An arginine lying beside a patch of valines and leucines was the most distinctive residue of this site, offering a binder both a charged tip and a long, greasy stem. It belongs to the target, a subtilisin inhibitor domain-containing protein from Actinophytocola.

Target sequence: MTSHRLGGTLLALAASLSVVLAPTADAEPRTSTLTLAVLGPEGALHVVRLLCDPPGGTHPAPVRACRELAAAGGDFDELGREDGMCTMEYRPVVAVARGDWDGEPVRWRERFANPCLMSMGTGTVFDF

Starting minibinder, 64 residues: MSAEMFTQTYLYIERSDELSEEEKDELINKAVDLFMNVGGLSVKHPFDEEKAQKFFDEFVESIQ

This is the structural model for those sequences.
Amino acid sequence: MTSHRLGGTLLALAASLSVVLAPTADAEPRTSTLTLAVLGPEGALHVVRLLCDPPGGTHPAPVRACRELAAAGGDFDELGREDGMCTMEYRPVVAVARGDWDGEPVRWRERFANPCLMSMGTGTVFDF
Amino acid sequence: MSAEMFTQTYLYIERSDELSEEEKDELINKAVDLFMNVGGLSVKHPFDEEKAQKFFDEFVESIQ
């Protein structure tokens, strides 16, 4: 008596010819994880998390911030608005980034003479 | 490092007349590295010279 192999019932060897599909063209982007801080002139300290790919974290506008970083190739020195005018006021602020962008370490800090200059130089990324 | 300790240490370093810009940059980077393990926050710690002196001394000791 031949017992019992139910597996033979399904001969659906979906050994389908369609197995050879075009490769999915996507390499999955590596999620970026950043801690961003702004130190103000009177002891104000603001810290957020920014995640990219997908956008997230505690940043108030992560989609736009991630887009701006991607446009700069992850280079914080290449962030910036196209145009603007700022006062000559001296109220120094410091922007700090630590973490990783697309798998590469980020260790960046910049001092700006005032908050307007920081906004001009970093766009949405440090607007929190 | 607490947010208060960090803020006071940063302001102490930035306001120093005795540190060169290179020394300030090095010390601030070290302080940032010790601090930036925190999550999101928003606080204000106005400069307090006595606290800042104490926190700066503690910070310097911690990085030796």
């Amino acid at each position: 008596m031949t017992s019992h192999r139910l597996g033979g019932t399904l001969l659906a060897l979906a050994a389908s010819l369609s197995v050879v599909l075009a490769p999915t063209a996507d390499a999955e982007p590596r999620t970026s994880t950043l801690t961003l801080a702004v130190l103000g002139p009177e002891g104000a300290l603001h810290v957020v998390r920014l995640l990219c790919d997908p956008p997230g974290g505690t940043h108030p506008a992560p989609v736009r911030a991630c887009r701006e970083l991607a446009a700069a190739g992850g280079d914080f020195d290449e962030l910036g608005r196209e145009d603007g005018m700022c006062t000559m006021e001296y109220r120094p602020v410091v922007a700090v980034a630590r973490g990783d962008w697309d798998g590469e370490p980020v260790r960046w800090r910049e001092r700006f003479a005032n908050p307007c200059l920081m906004s001009m130089g970093t766009g949405t990324v440090f607007d929190f | 490092m607490s947010a208060e300790m960090f803020t006071q240490t940063y302001l102490y370093i930035e306001r120093s007349d005795e540190l060169s810009e290179e020394e300030k940059d090095e010390l601030i980077n070290k302080a940032v590295d010790l601090f930036m393990n925190v999550g999101g926050l928003s606080v204000k710690h106005p400069f307090d010279e006595e606290k800042a002196q104490k926190f700066f001394d503690e910070f310097v000791e911690s990085i030796q």

All structures and binding outcomes here came from computation, with no experiment behind them.

That arginine, target Arg109, faced Asp25, Ile28 and Asn29 on the binder's second helix, and target Arg98, Arg107 and Arg111 each paired with binder carboxylates. Nonpolar binder side chains covered target Leu39, Leu45, Val47 and Val96, while a short binder strand and the loop after it made backbone hydrogen bonds along target Gly43 to Val47. Each candidate was built on, and compared with, the best design so far, the incumbent.

## Candidate 1: A3M

A3M was predicted to diminish binding sharply. Binder Ala3, in the first helix, had only grazed target Leu45, and with methionine no reliable complex emerged. The longer side chain may not have fitted, but the contacts could not show the cause.

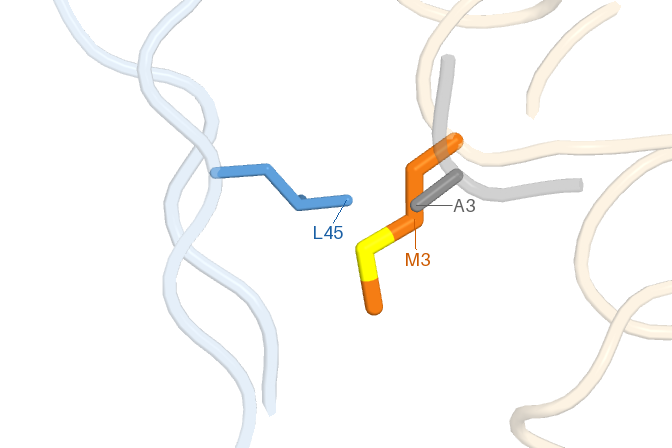
A3M is shown near target Leu45, with the old side chain gray, the new one orange and target residues blue. These views use one predicted model apiece and draw its polar contacts as dashes; the text counts only contacts that most of the models share.

## Candidate 2: I28K + N29D + S42T

With I28K + N29D + S42T, predicted affinity was much higher. Binder Asn29 had hydrogen bonded to target Arg109, whereas aspartate formed salt bridges with both Arg98 and Arg109, a natural match for this basic surface. Binder Lys28 leaned against Arg109 as isoleucine had, despite bringing a like charge close. On the binder strand, Thr42 kept serine's hydrogen bond to target His46 and added nonpolar contact with it.

The new salt bridges were an appealing explanation, but no edit was tested alone. All three were carried forward in the new incumbent.

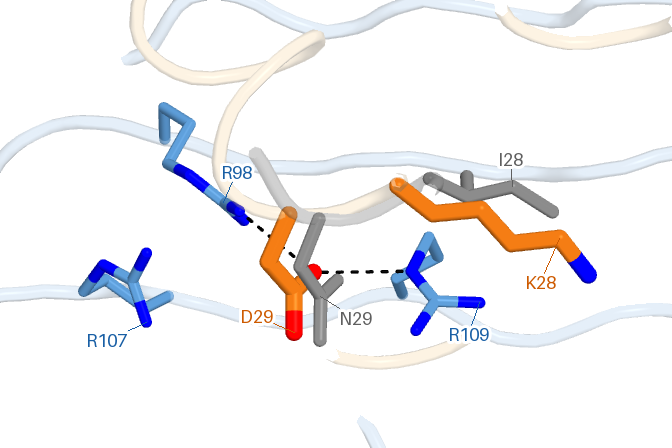
N29D and I28K are shown with target Arg98, Arg107 and Arg109.

## Candidate 3: G40M

Computed binding went down steeply with G40M. Binder Gly40, in the loop before the strand, had brushed target Val47, Val48 and Thr58, while methionine found no lasting partner. The binder shifted, and its Leu41 lost the backbone hydrogen bond to target Val47. Glycine probably allowed a turn or close approach that set up the strand pairing.

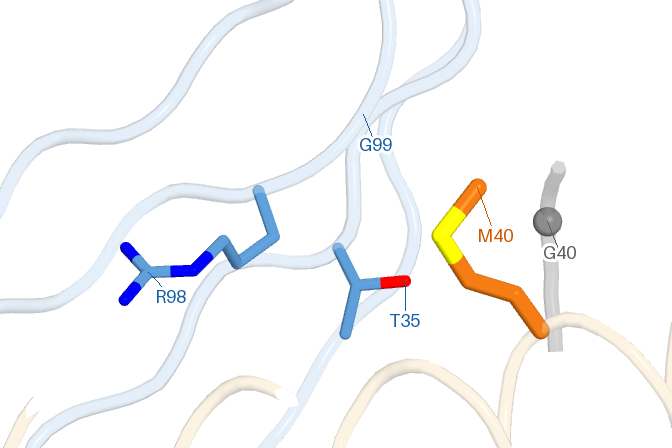
G40M is shown with target Thr35, Arg98 and Gly99, the old binder laid onto the new pose.

## Candidate 4: E14R

E14R was predicted to be strongly deleterious. Binder Glu14, on the first helix, had formed a salt bridge with target Arg111, and the arginine version could not be placed with confidence. Reversing the charge presumably turned attraction into repulsion.

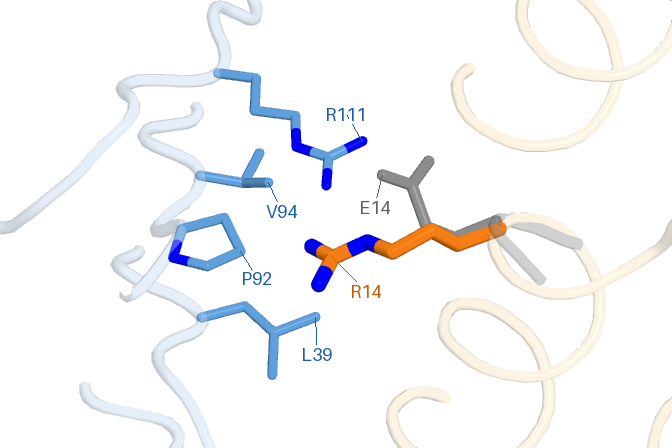
E14R is shown with target Leu39, Pro92, Val94 and Arg111.

## Candidate 5: E14S

Predicted affinity was lower with E14S, though less drastically than with arginine. Serine, short and neutral, gave up the salt bridge to target Arg111 and made no consistent contact instead. The two candidates together suggested that the negative charge was useful here and that a positive one carried an extra penalty.

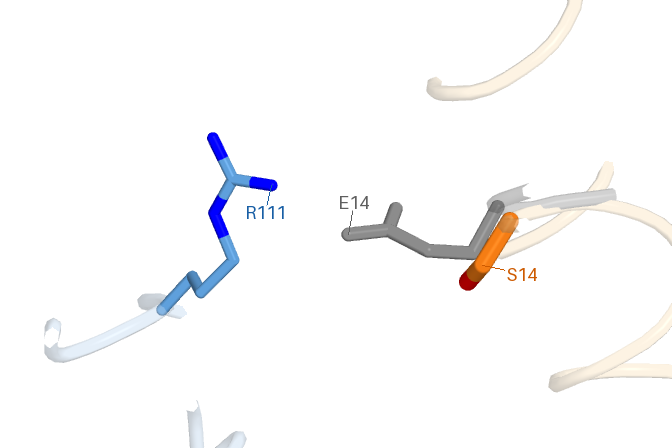
E14S is shown with target Arg111.

## Candidate 6: Y10F + D25Q + V43F

Y10F + D25Q + V43F sent computed binding far down, leaving no trustworthy pose. Binder Tyr10 had rested against target Leu39, Val94 and Arg109 and hydrogen bonded to the arginine, which phenylalanine's side chain cannot do. Glutamine removed the charge that binder Asp25 had paired with Arg109, and phenylalanine added bulk where binder Val43 had met target Leu45. Any of these could have been responsible.

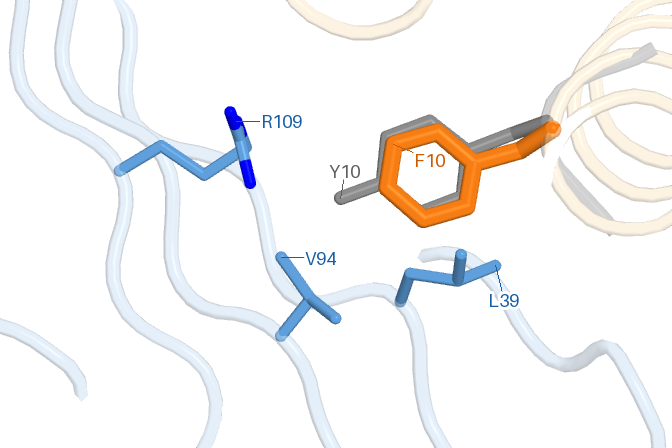
Y10F is shown with target Leu39, Val94 and Arg109.

## Candidate 7: H45Y

H45Y was predicted to boost binding. Binder position 45, just past the strand, made the same backbone hydrogen bond to target Gly43 with either side chain, so the contacts did not explain the gain. This design became the incumbent.

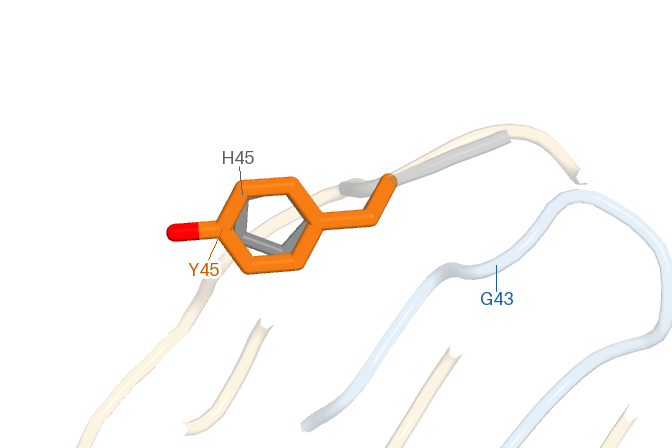
H45Y is shown with target Gly43.

## Candidate 8: D29Q + F35L + K44H

For D29Q + F35L + K44H, predicted affinity was much lower. Neutral Gln29 in the binder lost the salt bridges to target Arg98 and Arg109. Binder Leu35 no longer reached target Leu45 and Val47 as the larger phenylalanine had. His44 on the binder strand stayed against target Ala44 but lacked lysine's salt bridge to Glu42. The pose also moved, and the blame could not be divided.

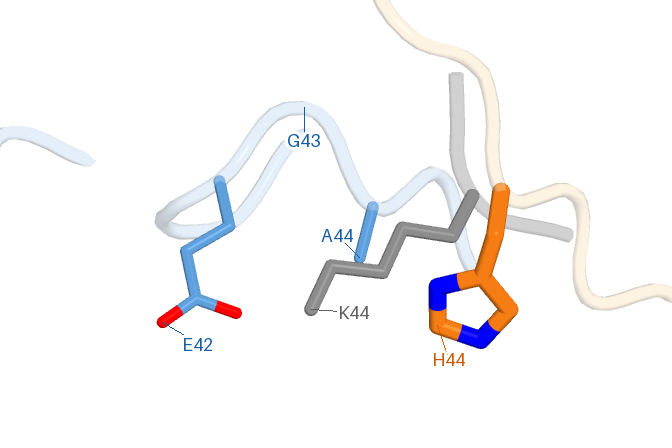
K44H is shown with target Glu42, Gly43 and Ala44.

## Candidate 9: F6E + D29L + K44Y

F6E + D29L + K44Y was predicted to diminish binding greatly, and no dependable complex was found. Glutamate put a charge where binder Phe6 had touched target Leu45. Leucine replaced the carboxylate between target Arg98 and Arg109, and tyrosine removed the binder lysine that had paired with target Glu42. The first two looked like chemical mismatches, though neither was isolated.

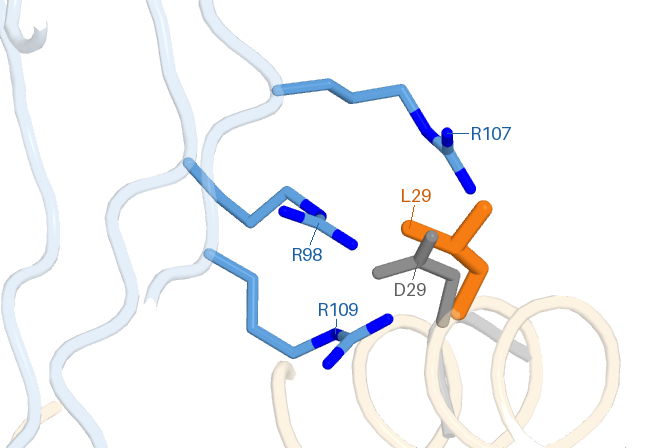
D29L is shown with target Arg98, Arg107 and Arg109, the variant laid onto the earlier design's pose.

## Candidate 10: K28G + T42I + V43E

Computed binding fell a long way with K28G + T42I + V43E. Binder Gly28 hardly reached target Arg109, which lysine had lain against, and binder Ile42 lost threonine's contact with target His46. Binder Glu43 gave up valine's packing and backbone hydrogen bond with target Leu45, merely skimming Arg49. The binder moved and its Leu41 also came unpaired from target Val47, so a disrupted strand was a plausible cause.

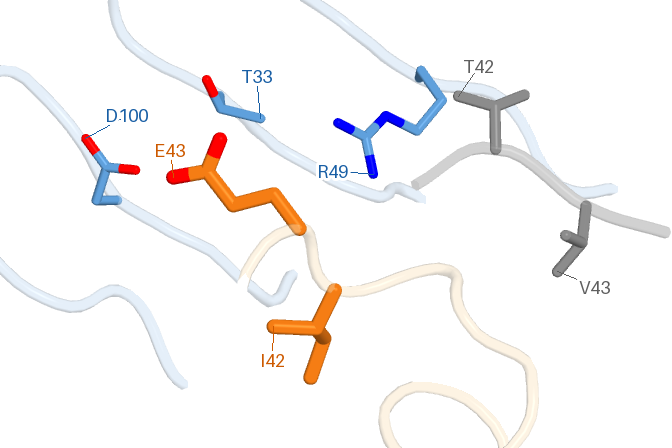
V43E and T42I are shown with target Thr33, Arg49 and Asp100, the old binder laid onto the new pose.

## Candidate 11: T7I + D25N + K44Y

T7I + D25N + K44Y was predicted to be beneficial. Binder Thr7 had touched only target Gly43, while isoleucine also reached Leu39 and Leu45, extending the hydrophobic cover. Binder Asn25 traded a salt bridge to target Arg109 for a hydrogen bond and kept the one involving backbone. Binder Tyr44 lay across target Glu42, Gly43 and Ala44, replacing lysine's ion pair with a broad ring contact.

All three entered the incumbent, with their separate shares unknown. K44Y had also been in candidate 9, a reminder that a combination's result says little about each member.

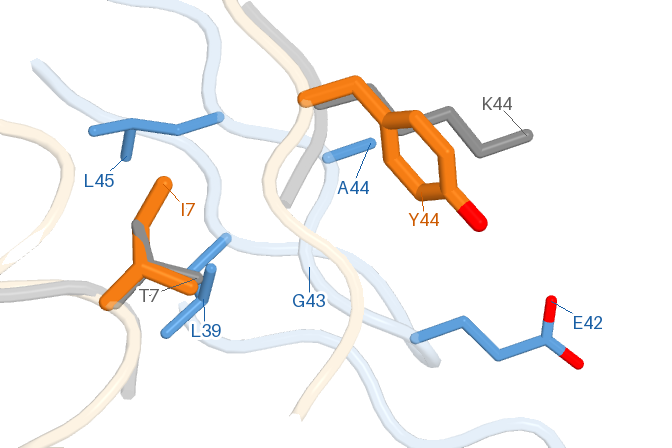
K44Y and T7I are shown with target Leu39, Glu42, Gly43, Ala44 and Leu45.

## Candidate 12: F6P

Predicted affinity was far lower with F6P. Proline lost the contact that binder Phe6 had made with target Leu45. Binder Ile7 also left target Leu39, and binder Tyr10 lost its hydrogen bond to Arg109. Besides removing a hydrophobic ring, proline may have distorted the first helix, since it has no backbone NH to donate.

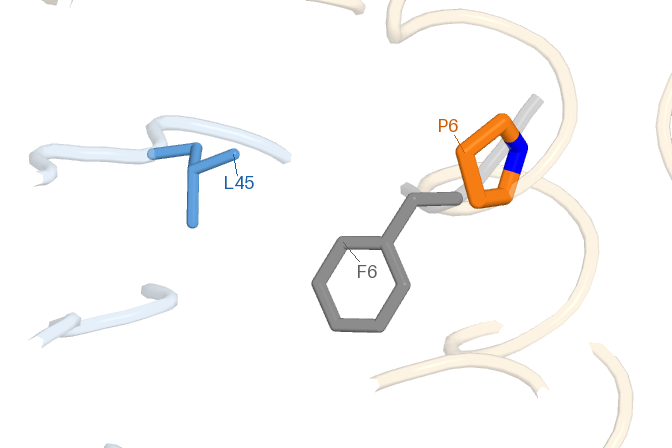
F6P is shown with target Leu45.

## Candidate 13: Y10W + D29E + F47R

Y10W + D29E + F47R was predicted to be highly deleterious and yielded no credible pose. Tryptophan enlarged binder Tyr10 and removed its hydroxyl beside target Arg109. Glutamate lengthened the acid facing target Arg98 and Arg109, and arginine replaced binder Phe47, a loop residue only lightly touching target Glu42. Without a reliable structure, the cause stayed open.

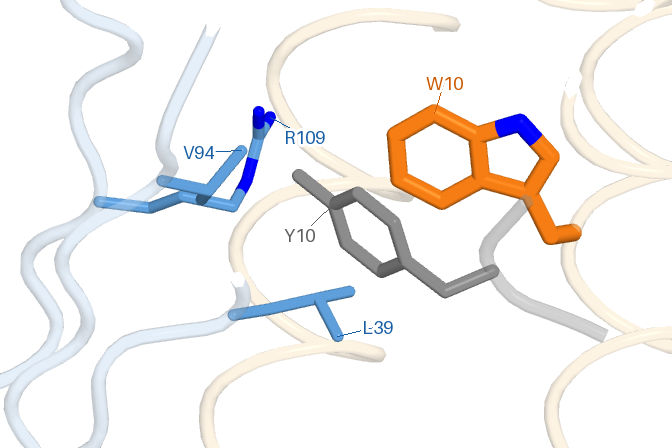
Y10W is shown with target Leu39, Val94 and Arg109, the variant laid onto the earlier design's pose.

## Candidate 14: V32Y + F35T + G39D

With V32Y + F35T + G39D, computed binding went down heavily. Binder Tyr32 kept valine's contacts with target Val96 and Arg98 and added Ala37. Binder Asp39, replacing a marginal loop glycine, gained a salt bridge and backbone pairing with target Arg49, plus a hydrogen bond to Thr58. However, binder Thr35 lost phenylalanine's hold on target Leu45 and Val47, and binder Tyr10 parted from Arg109. The new polar contacts apparently could not offset those losses.

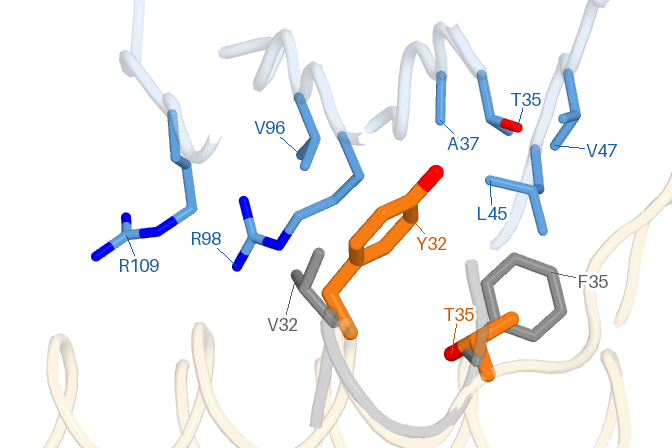
V32Y and F35T are shown with target Thr35, Ala37, Leu45, Val47, Val96, Arg98 and Arg109.

## Candidate 15: D29E + V32F + L41R

D29E + V32F + L41R left predicted affinity much lower. Binder Glu29 kept aspartate's salt bridges and added one to target Arg107. Binder Phe32 stayed on target Val96 but exchanged Arg98 for Arg109, which binder Tyr10 no longer touched. Binder Arg41 kept its backbone bond to target Val47 while losing leucine's packing against Leu45 and Val47. Crowding near Arg109 and reduced hydrophobic cover may both have contributed.

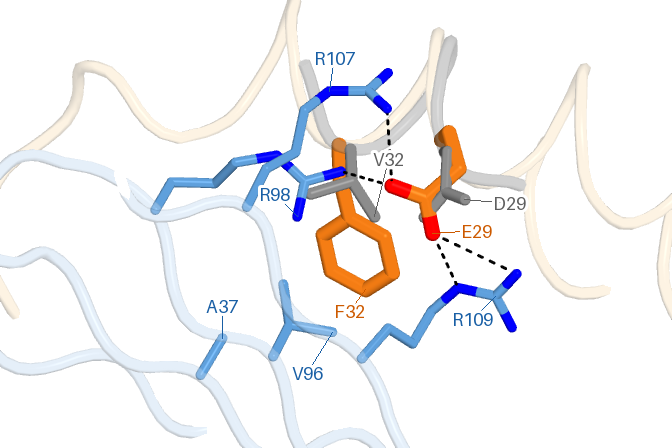
D29E and V32F are shown with target Ala37, Val96, Arg98, Arg107 and Arg109.

## Candidate 16: I7V

I7V was predicted to be neutral. Valine reached target Leu39, Gly43 and Leu45 just as isoleucine had, suggesting that either branched nonpolar side chain sufficed. The incumbent kept Ile7.

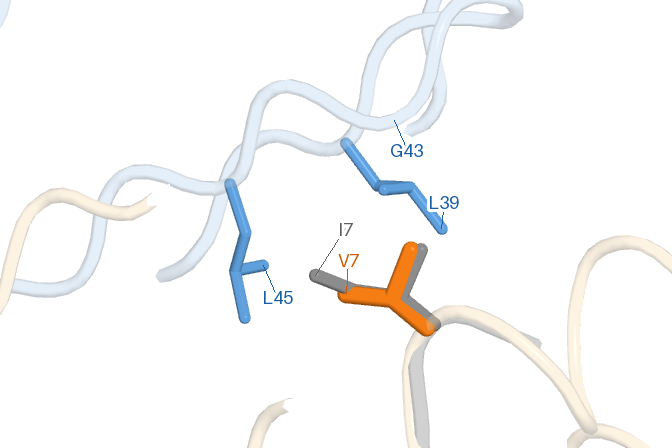
I7V is shown with target Leu39, Gly43 and Leu45.

## Candidate 17: L41V + T42S + Y45F

L41V + T42S + Y45F was predicted to diminish binding substantially. Binder Val41 still met target Val47 but fell short of Leu45. Binder Ser42 kept the hydrogen bond to target His46 without threonine's packing, and binder Phe45 retained the backbone bond to target Gly43. The strand stayed paired, so thinner side-chain contact was a possible cause, as was the missing tyrosine hydroxyl.

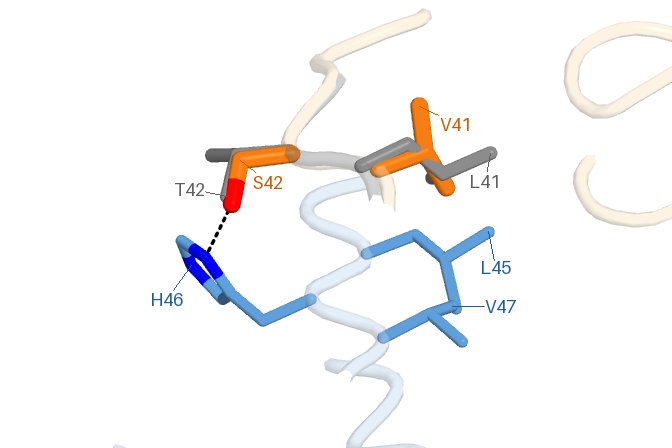
L41V and T42S are shown with target Leu45, His46 and Val47.

## What the predictions favor

The best design was candidate 11, carrying T7I + D25N + I28K + N29D + S42T + K44Y + H45Y. Its modelled interface was confident, and its predicted binding was far better than the start's.

Final sequence: MSAEMFIQTYLYIERSDELSEEEKNELKDKAVDLFMNVGGLTVYYPFDEEKAQKFFDEFVESIQ

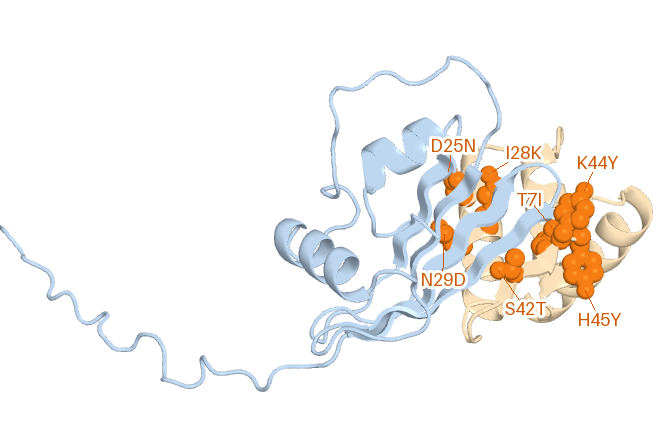
The whole final complex is shown with the target pale blue, the binder pale orange and side chains that differ from the start as orange spheres.

The predictions favored hydrophobic cover over target Leu39, Leu45 and Val47, from binder Phe6, Ile7 or Val7, Tyr10, Phe35, Leu41 and Val43, with Val32 and Met36 over target Val96. They also favored acids facing the arginines: binder Glu14 for target Arg111, Asp29 for Arg98 and Arg109, and the untested Asp33 for Arg98 and Arg107. Neutral Asn25 and even Lys28 were accommodated beside Arg109. The binder strand did best paired with the target's backbone, preceded by Gly40 and continuing through Thr42, Tyr44 and Tyr45.

Single edits argued against methionine at binder position 3 or 40, proline at 6, and losing the acid at 14. Combined edits, less conclusively, warned against shrinking binder Phe35 or Leu41, replacing Tyr10, enlarging Val32 or putting charges on the hydrophobic patch. Extra salt bridges did not rescue predicted binding when that patch lost its cover.